# An antibody Fv against UPF0342 protein HMPREF9708_00209

The target was UPF0342 protein HMPREF9708_00209, from Aerococcaceae.

Target sequence: MTNINIYDTAHQLERDLRQLPAFQNLKEALEAIQQDAEAKELYEAFQQATQKLQFSQEEPSEKMMEDLQALYGKVTENPILKKLMENEQQLSLMMEEINQIIAKPLQEIYQMPSN

Starting Fv, with each chain numbered sequentially: VH: QVQLVQSGAEVKKPGASVKVSCKASGYTFTKYVINWMRQAPGQGLEWMGWIDPKDGDTTYADKFQGRVTFTLDTSISTAYMELSRLRSDDTAVYYCARGHLGLLPPKYWGQGTLVTVSS VL: DVVMTQSPLSLPVTLGQPASISCRSSQSLIDNLGLINLHWYLQKPGQSPQLLIYLGSYRASGVPDRFSGSGSGTDFTLKISRVEAEDVGVYYCMQNLLLPWTFGQGTKLEIK

Structure prediction before any mutation:
Amino acid sequence: MTNINIYDTAHQLERDLRQLPAFQNLKEALEAIQQDAEAKELYEAFQQATQKLQFSQEEPSEKMMEDLQALYGKVTENPILKKLMENEQQLSLMMEEINQIIAKPLQEIYQMPSN
Amino acid sequence: QVQLVQSGAEVKKPGASVKVSCKASGYTFTKYVINWMRQAPGQGLEWMGWIDPKDGDTTYADKFQGRVTFTLDTSISTAYMELSRLRSDDTAVYYCARGHLGLLPPKYWGQGTLVTVSS
Amino acid sequence: DVVMTQSPLSLPVTLGQPASISCRSSQSLIDNLGLINLHWYLQKPGQSPQLLIYLGSYRASGVPDRFSGSGSGTDFTLKISRVEAEDVGVYYCMQNLLLPWTFGQGTKLEIK
Repeated sequence: MTNINIYDTAHQLERDLRQLPAFQNLKEALEAIQQDAEAKELYEAFQQATQKLQFSQEEPSEKMMEDLQALYGKVTENPILKKLMENEQQLSLMMEEINQIIAKPLQEIYQMPSN
Repeated sequence: QVQLVQSGAEVKKPGASVKVSCKASGYTFTKYVINWMRQAPGQGLEWMGWIDPKDGDTTYADKFQGRVTFTLDTSISTAYMELSRLRSDDTAVYYCARGHLGLLPPKYWGQGTLVTVSS
Repeated sequence: DVVMTQSPLSLPVTLGQPASISCRSSQSLIDNLGLINLHWYLQKPGQSPQLLIYLGSYRASGVPDRFSGSGSGTDFTLKISRVEAEDVGVYYCMQNLLLPWTFGQGTKLEIK
């Protein structure tokens, strides 16, 4: 077998990703938020606050940042949202490692720029 | 005005222990986490861990696990860091800083406490 | 542990000229909410570190607008548009996304 089909390999990676405990745990956490009014309200409030921060052209006030920090505290203390954040972080780190593995052959050809 | 005042400089021999205090004022002590950092002479900063005054929960950087203990006296708004089995490479300025468990970084720092470990 | 690498380690600058400090992390510092968990401190001679920039680009209270932070993913930059004598000291980048929290090794800014 002399032909390599890189897209078959990529689709196998997609299938494997869908079966990982980290992926399934993330799905379950997102579903749990939709079924818990307190968690849903906190999640939406925090998303709205971070969007307001990211898209504002004005410097945030100290009060705005203290309010965002207080929301973050409530999010990290909520069991459902804490589990979501933990699962998201786990999967994000895994995806970053996979991307580095995939990028490595090209990086070796070009040699990383020195800084 | 938020203020963190640390205990004075200490000179210790290898194998001893040191306990640094950090007295907080100007805010509700139980609402914010106390971080501990250190800085060896002429070197960078190193995070040692934190203690949450709300419930006394602690997190230690793995490097210090088993040698460092964070404690509190909430009646006098004071945090303590005790480092045992001191070595010469523990010579550093030790800082407490008021912060959170994440998101915003520590903004208010103590003045630092020099601990010198020499034989 | 997340490794934070600063460059340059020593930065002599002519008064009134711009300065730029680079910080590179061994992994992305953008969290799942799109926030950048990268911060900058200045430690002036004989003083405790003081917060300059938090969450990538926001200036702490009282920090002059000649300081700006930028960057994404793993590459971050602190810029000073016009260096003043009071800017002398050691600059540290710091990440608080993953435990243990880690700092860059520092960039010493001096007036030449």

Every judgment of binding here comes from a prediction, and the structures, too, were computed rather than measured.

## CDR-H3 and CDR-L2

The first variant, VH Leu101Lys, came out ahead of the starting design in the prediction. Neither leucine nor lysine made a lasting contact with the target from this CDR-H3 position, so the contacts do not explain the gain. A charged side chain may suit the site better if it faces solvent. The mutation was carried forward.

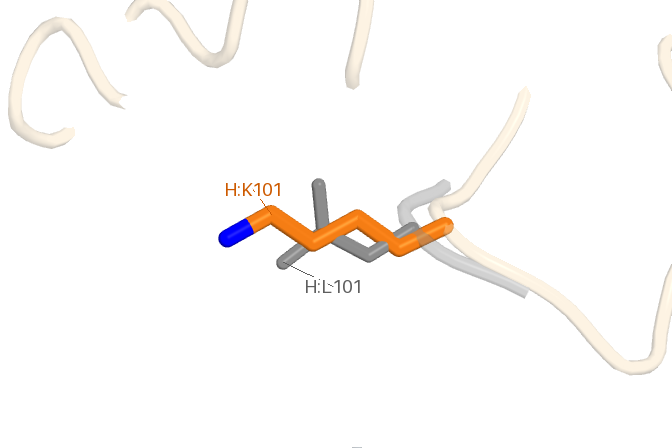
VH Leu101Lys, with the old side chain in gray and the new in orange; target residues, blue in other close-ups, are too distant to appear. Dashes in these pictures mark polar contacts in a single prediction; some don't hold up in repeat predictions, and the text doesn't count them.

With VL Tyr58Lys, in CDR-L2, predicted affinity fell below that of the best design so far. The tyrosine had rested against target Leu53 and Pro60 and formed a hydrogen bond to the Leu53 backbone. Lysine preserved both interactions with Leu53 but lost the proline. Aromatic rings stack well on proline, and a flexible, charged chain was probably a poor substitute for that flat surface.

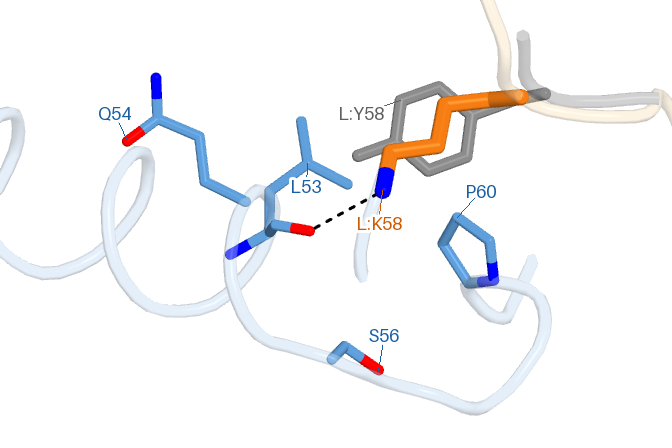
VL Tyr58Lys, shown with target Leu53, Gln54, Ser56 and Pro60.

VL Tyr58Ile was also computed to be unfavorable. Isoleucine stayed against target Leu53 and Pro60, but its side chain could not supply the hydrogen bond. Nearby, the VL Gly34 backbone lost its hydrogen bond to target Gln54, and VL Arg59 its salt bridge with target Glu59. Together, the two substitutions suggest that tyrosine's ring and polar tip fitted this site in a way neither replacement could reproduce. Tyrosine was retained.

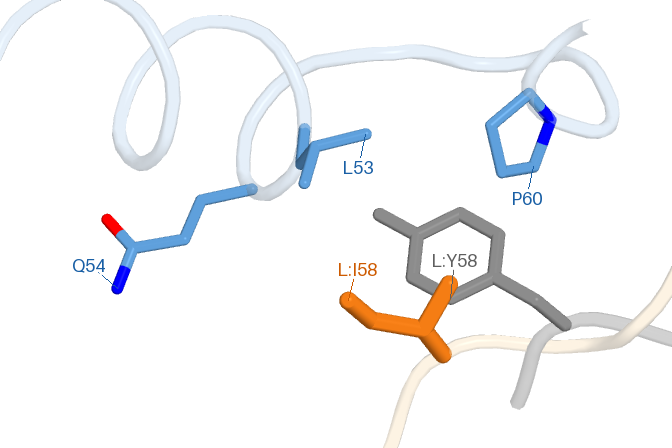
VL Tyr58Ile beside target Leu53, Gln54 and Pro60.

## CDR-H1, CDR-L1 and CDR-L3

The CDR-H1 mutation VH Tyr32His was predicted to be harmless, with no clear benefit. Tyrosine had only grazed target Glu66, and histidine found no consistent partner, so there was apparently little at stake. The mutation was not kept.

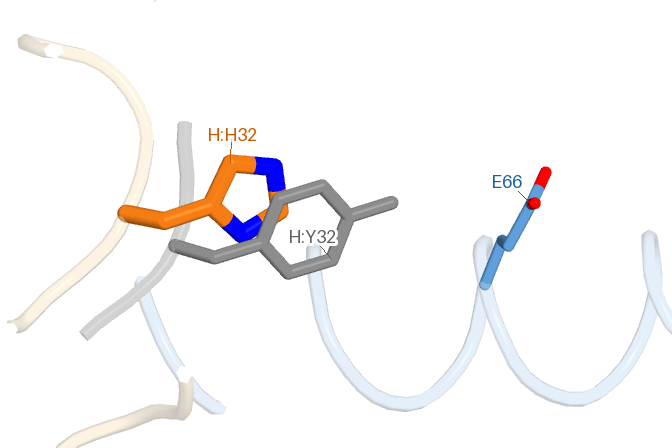
VH Tyr32His near target Glu66.

VL Leu33Ile left predicted affinity about where it was. Both isomers lay against target Phe46. The variant gained hydrogen bonds from the backbone of VL Ile33 to target Gln54 and from that of VL Asn32 to target Gln89. However, VL Leu35 lost contact with target Thr50, and VL Tyr58 lost its hydrogen bond to target Leu53. These changes may have offset one another, and the best design so far stayed as it was.

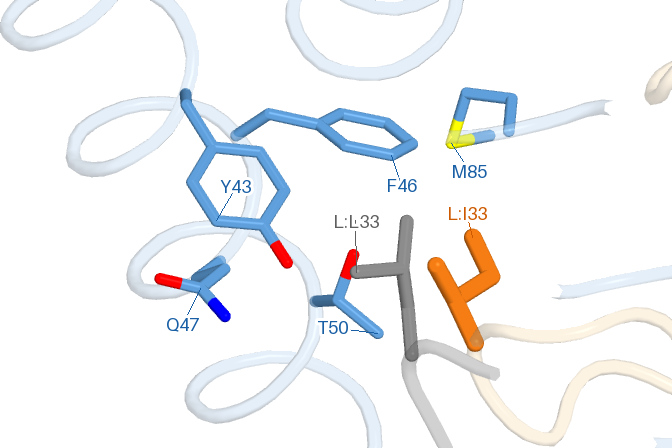
VL Leu33Ile among target Tyr43, Phe46, Gln47, Thr50 and Met85.

In CDR-L3, VL Leu98Gln came out roughly level in the prediction and was set aside. The leucine had touched target Gln89 and Leu93 in the starting model, but held no stable contact in the best design so far. Glutamine merely brushed Gln89. Such loose association may explain why a polar side chain could stand in for a hydrophobic one.

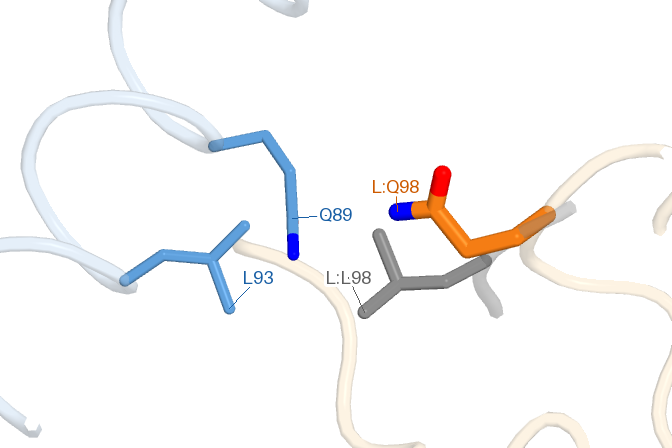
VL Leu98Gln with target Gln89 and Leu93.

## CDR-L1 and the target helices

The modelled interface neither improved nor deteriorated appreciably with VL Gly34Gln. This position bonded to target Gln54 through its backbone, which glutamine could do as well as glycine. An added hydrogen bond from the VL Leu33 backbone to the same target residue brought no evident advantage, and glycine stayed.

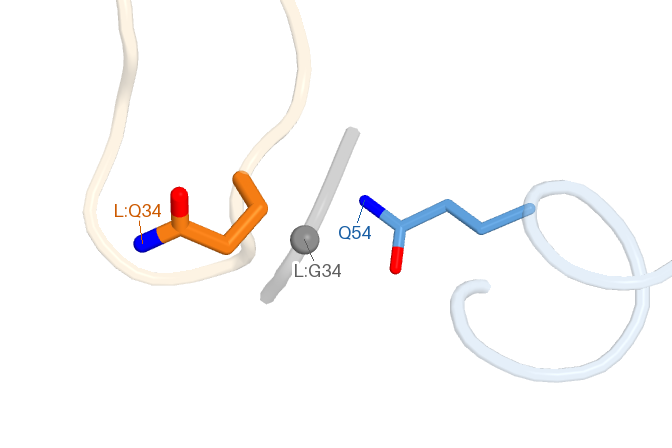
VL Gly34Gln next to target Gln54.

With VL Leu33Trp, predicted affinity rose. Where leucine had met only target Phe46, tryptophan spread across Phe46, Gln47, Thr50, Val75 and Met85. The broad indole ring probably covered this largely nonpolar helical patch more fully than leucine or isoleucine could. The gain came despite the loss of the hydrogen bond between VL Tyr58 and target Leu53, suggesting that this bond alone did not account for the tyrosine's value. This variant became the best design so far.

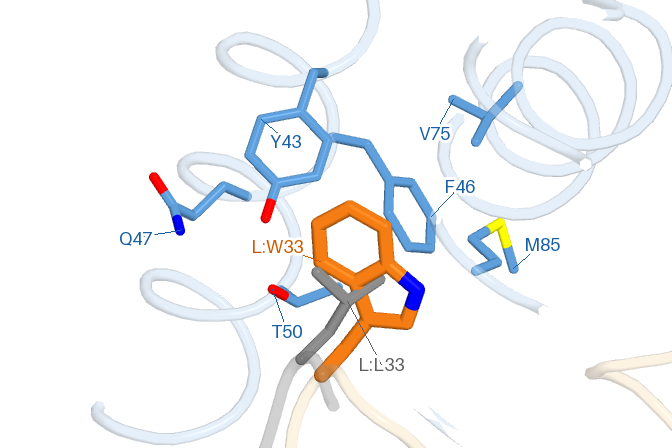
VL Leu33Trp among target Tyr43, Phe46, Gln47, Thr50, Val75 and Met85.

VL Gly34Lys was computed to be neutral and was not adopted. The backbone hydrogen bond to target Gln54 persisted, just as it had with glutamine. Since glycine, a neutral amide and a long cation all fared alike, the position appeared to act mainly through its main chain.

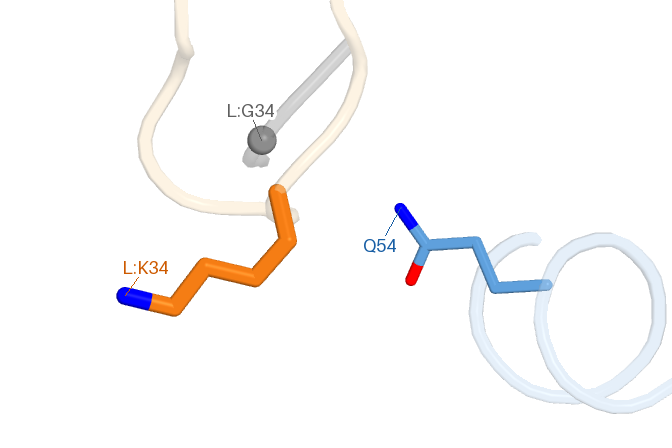
VL Gly34Lys next to target Gln54.

VL Asn37Phe was predicted to be helpful. The short, polar asparagine had no regular partner on the target, whereas phenylalanine reached target Tyr72. In addition, VL Leu35 came into contact with target Phe46. Because VH Leu103 already lay against target Tyr72, the new ring plausibly extended a hydrophobic cluster shared by both antibody chains. The mutation joined VH Leu101Lys and VL Leu33Trp in the best design so far.

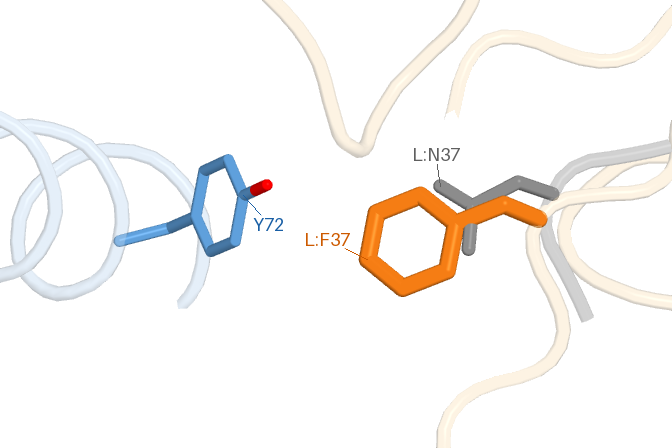
VL Asn37Phe with target Tyr72.

On that background, VL Trp33Phe made little difference to predicted affinity. Tryptophan now contacted target Tyr43, Phe46, Gln47, Thr50 and Met85, while its backbone bonded to target Gln54. Phenylalanine reproduced all of this except the contact with Met85. A broad aromatic face therefore seemed to matter more than anything peculiar to the indole. Tryptophan remained in place.

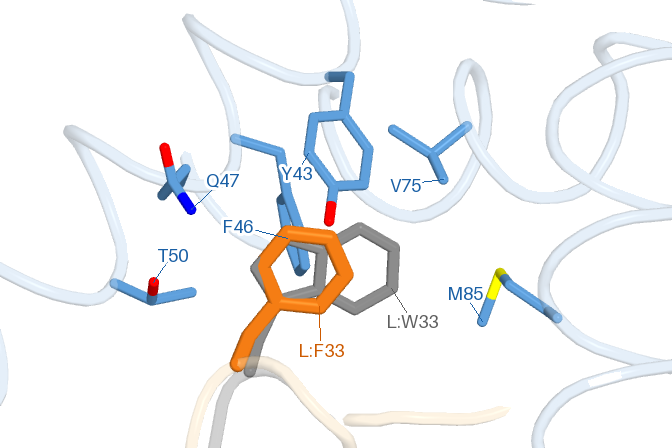
VL Trp33Phe among target Tyr43, Phe46, Gln47, Thr50, Val75 and Met85.

## CDR-H3 and CDR-L2 along target residues 59 to 72

The modelled interface deteriorated sharply with VH Leu103Tyr. Leucine had nestled against target Leu68, Gln69 and Tyr72, and tyrosine touched the same residues, although VL Trp33 lost its contact with target Thr50. These contacts hardly explain so large a drop. One possibility is that the longer, rigid ring crowded a site suited to leucine, or buried its hydroxyl without a partner. Leucine was kept.

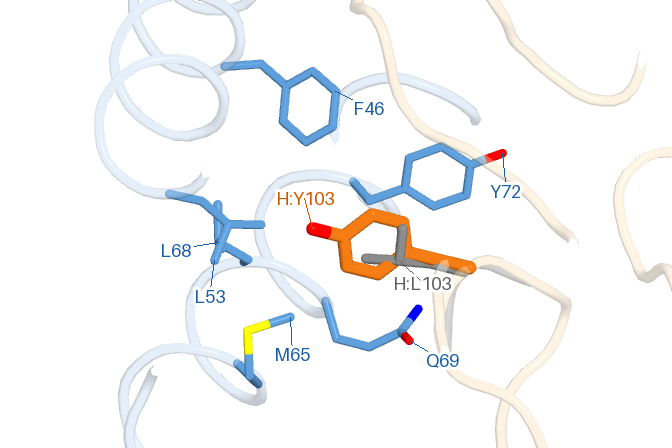
VH Leu103Tyr with target Phe46, Leu53, Met65, Leu68, Gln69 and Tyr72.

VL Ser61Tyr finished about even with the best design so far in the prediction and was not carried forward. Neither residue engaged the target consistently from this part of CDR-L2. An extra aromatic ring apparently offered nothing without a surface to settle on.

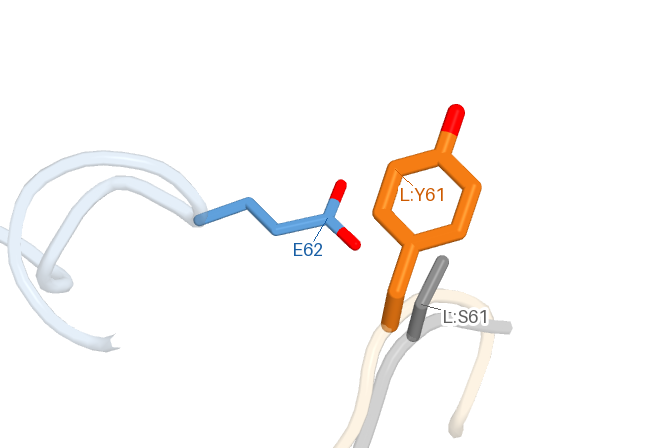
VL Ser61Tyr near target Glu62.

VH Leu104Phe came out behind in the prediction. Like leucine, phenylalanine lay against target Met65 and Gln69 and bonded to Gln69 through its backbone. In CDR-H2, however, VH Lys54 lost its salt bridge with target Glu77. The bulkier side chain may have shifted how VH sat on the target, though the cost of the salt bridge cannot be separated from that of local fit. The mutation was discarded.

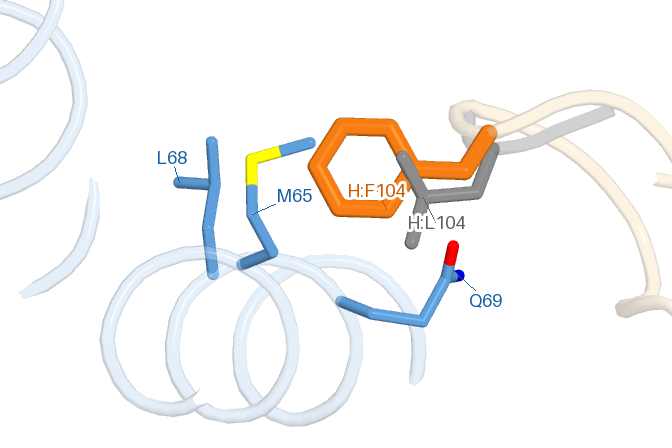
VH Leu104Phe beside target Met65, Leu68 and Gln69.

VL Arg59Ala was predicted to be harmless. Arginine had formed a salt bridge with Glu59 in a target loop, and alanine put no contact in its place. Exposed ion pairs often contribute little because water solvates the separate charges well, which may have been the case here. With no gain from the change, arginine stayed.

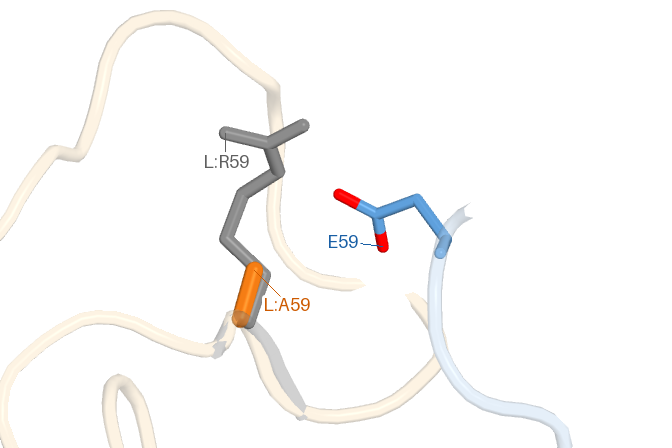
VL Arg59Ala with target Glu59.

## The interface as a whole

The best design overall was VH Leu101Lys + VL Leu33Trp + VL Asn37Phe. It came out far ahead of the starting design in the prediction, and its interface was modelled with moderate confidence.

Final sequences: VH: QVQLVQSGAEVKKPGASVKVSCKASGYTFTKYVINWMRQAPGQGLEWMGWIDPKDGDTTYADKFQGRVTFTLDTSISTAYMELSRLRSDDTAVYYCARGHKGLLPPKYWGQGTLVTVSS VL: DVVMTQSPLSLPVTLGQPASISCRSSQSLIDNWGLIFLHWYLQKPGQSPQLLIYLGSYRASGVPDRFSGSGSGTDFTLKISRVEAEDVGVYYCMQNLLLPWTFGQGTKLEIK

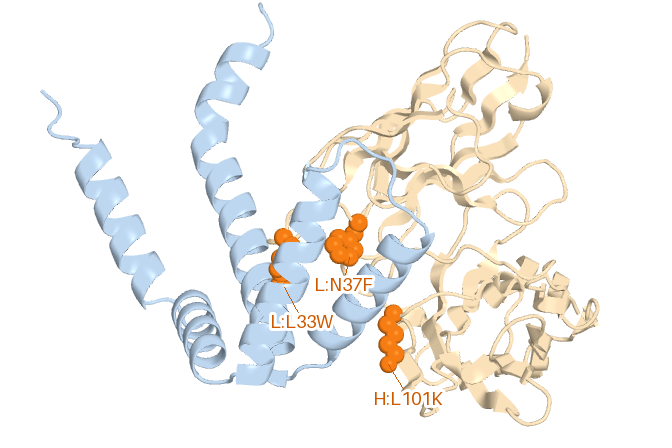
The final complex, with the target in pale blue, the Fv in pale orange and the side chains of VH Lys101, VL Trp33 and VL Phe37 as orange spheres.

Against this target, the predictions favor aromatic side chains at specific VL sites: tryptophan or phenylalanine at 33 for the patch around target Phe46, phenylalanine at 37 for target Tyr72, and tyrosine at 58 for target Leu53 and Pro60. In VH, they favor leucine at 103 and 104 against the helix bearing target Gln69, a residue also held by the backbones of VH Gly102 and Leu104. Lysine is preferred to leucine at VH 101, despite having no steady partner.

The changes to avoid, according to the models, are larger rings in place of the contacting CDR-H3 leucines, above all tyrosine at VH 103, and lysine or isoleucine at VL 58. The substitutions tried at VH 32 and at VL 34, 59, 61 and 98 made little predicted difference. On the whole, the predictions favor matching side-chain shape to each nonpolar patch over simply adding bulk or hydrogen bonds.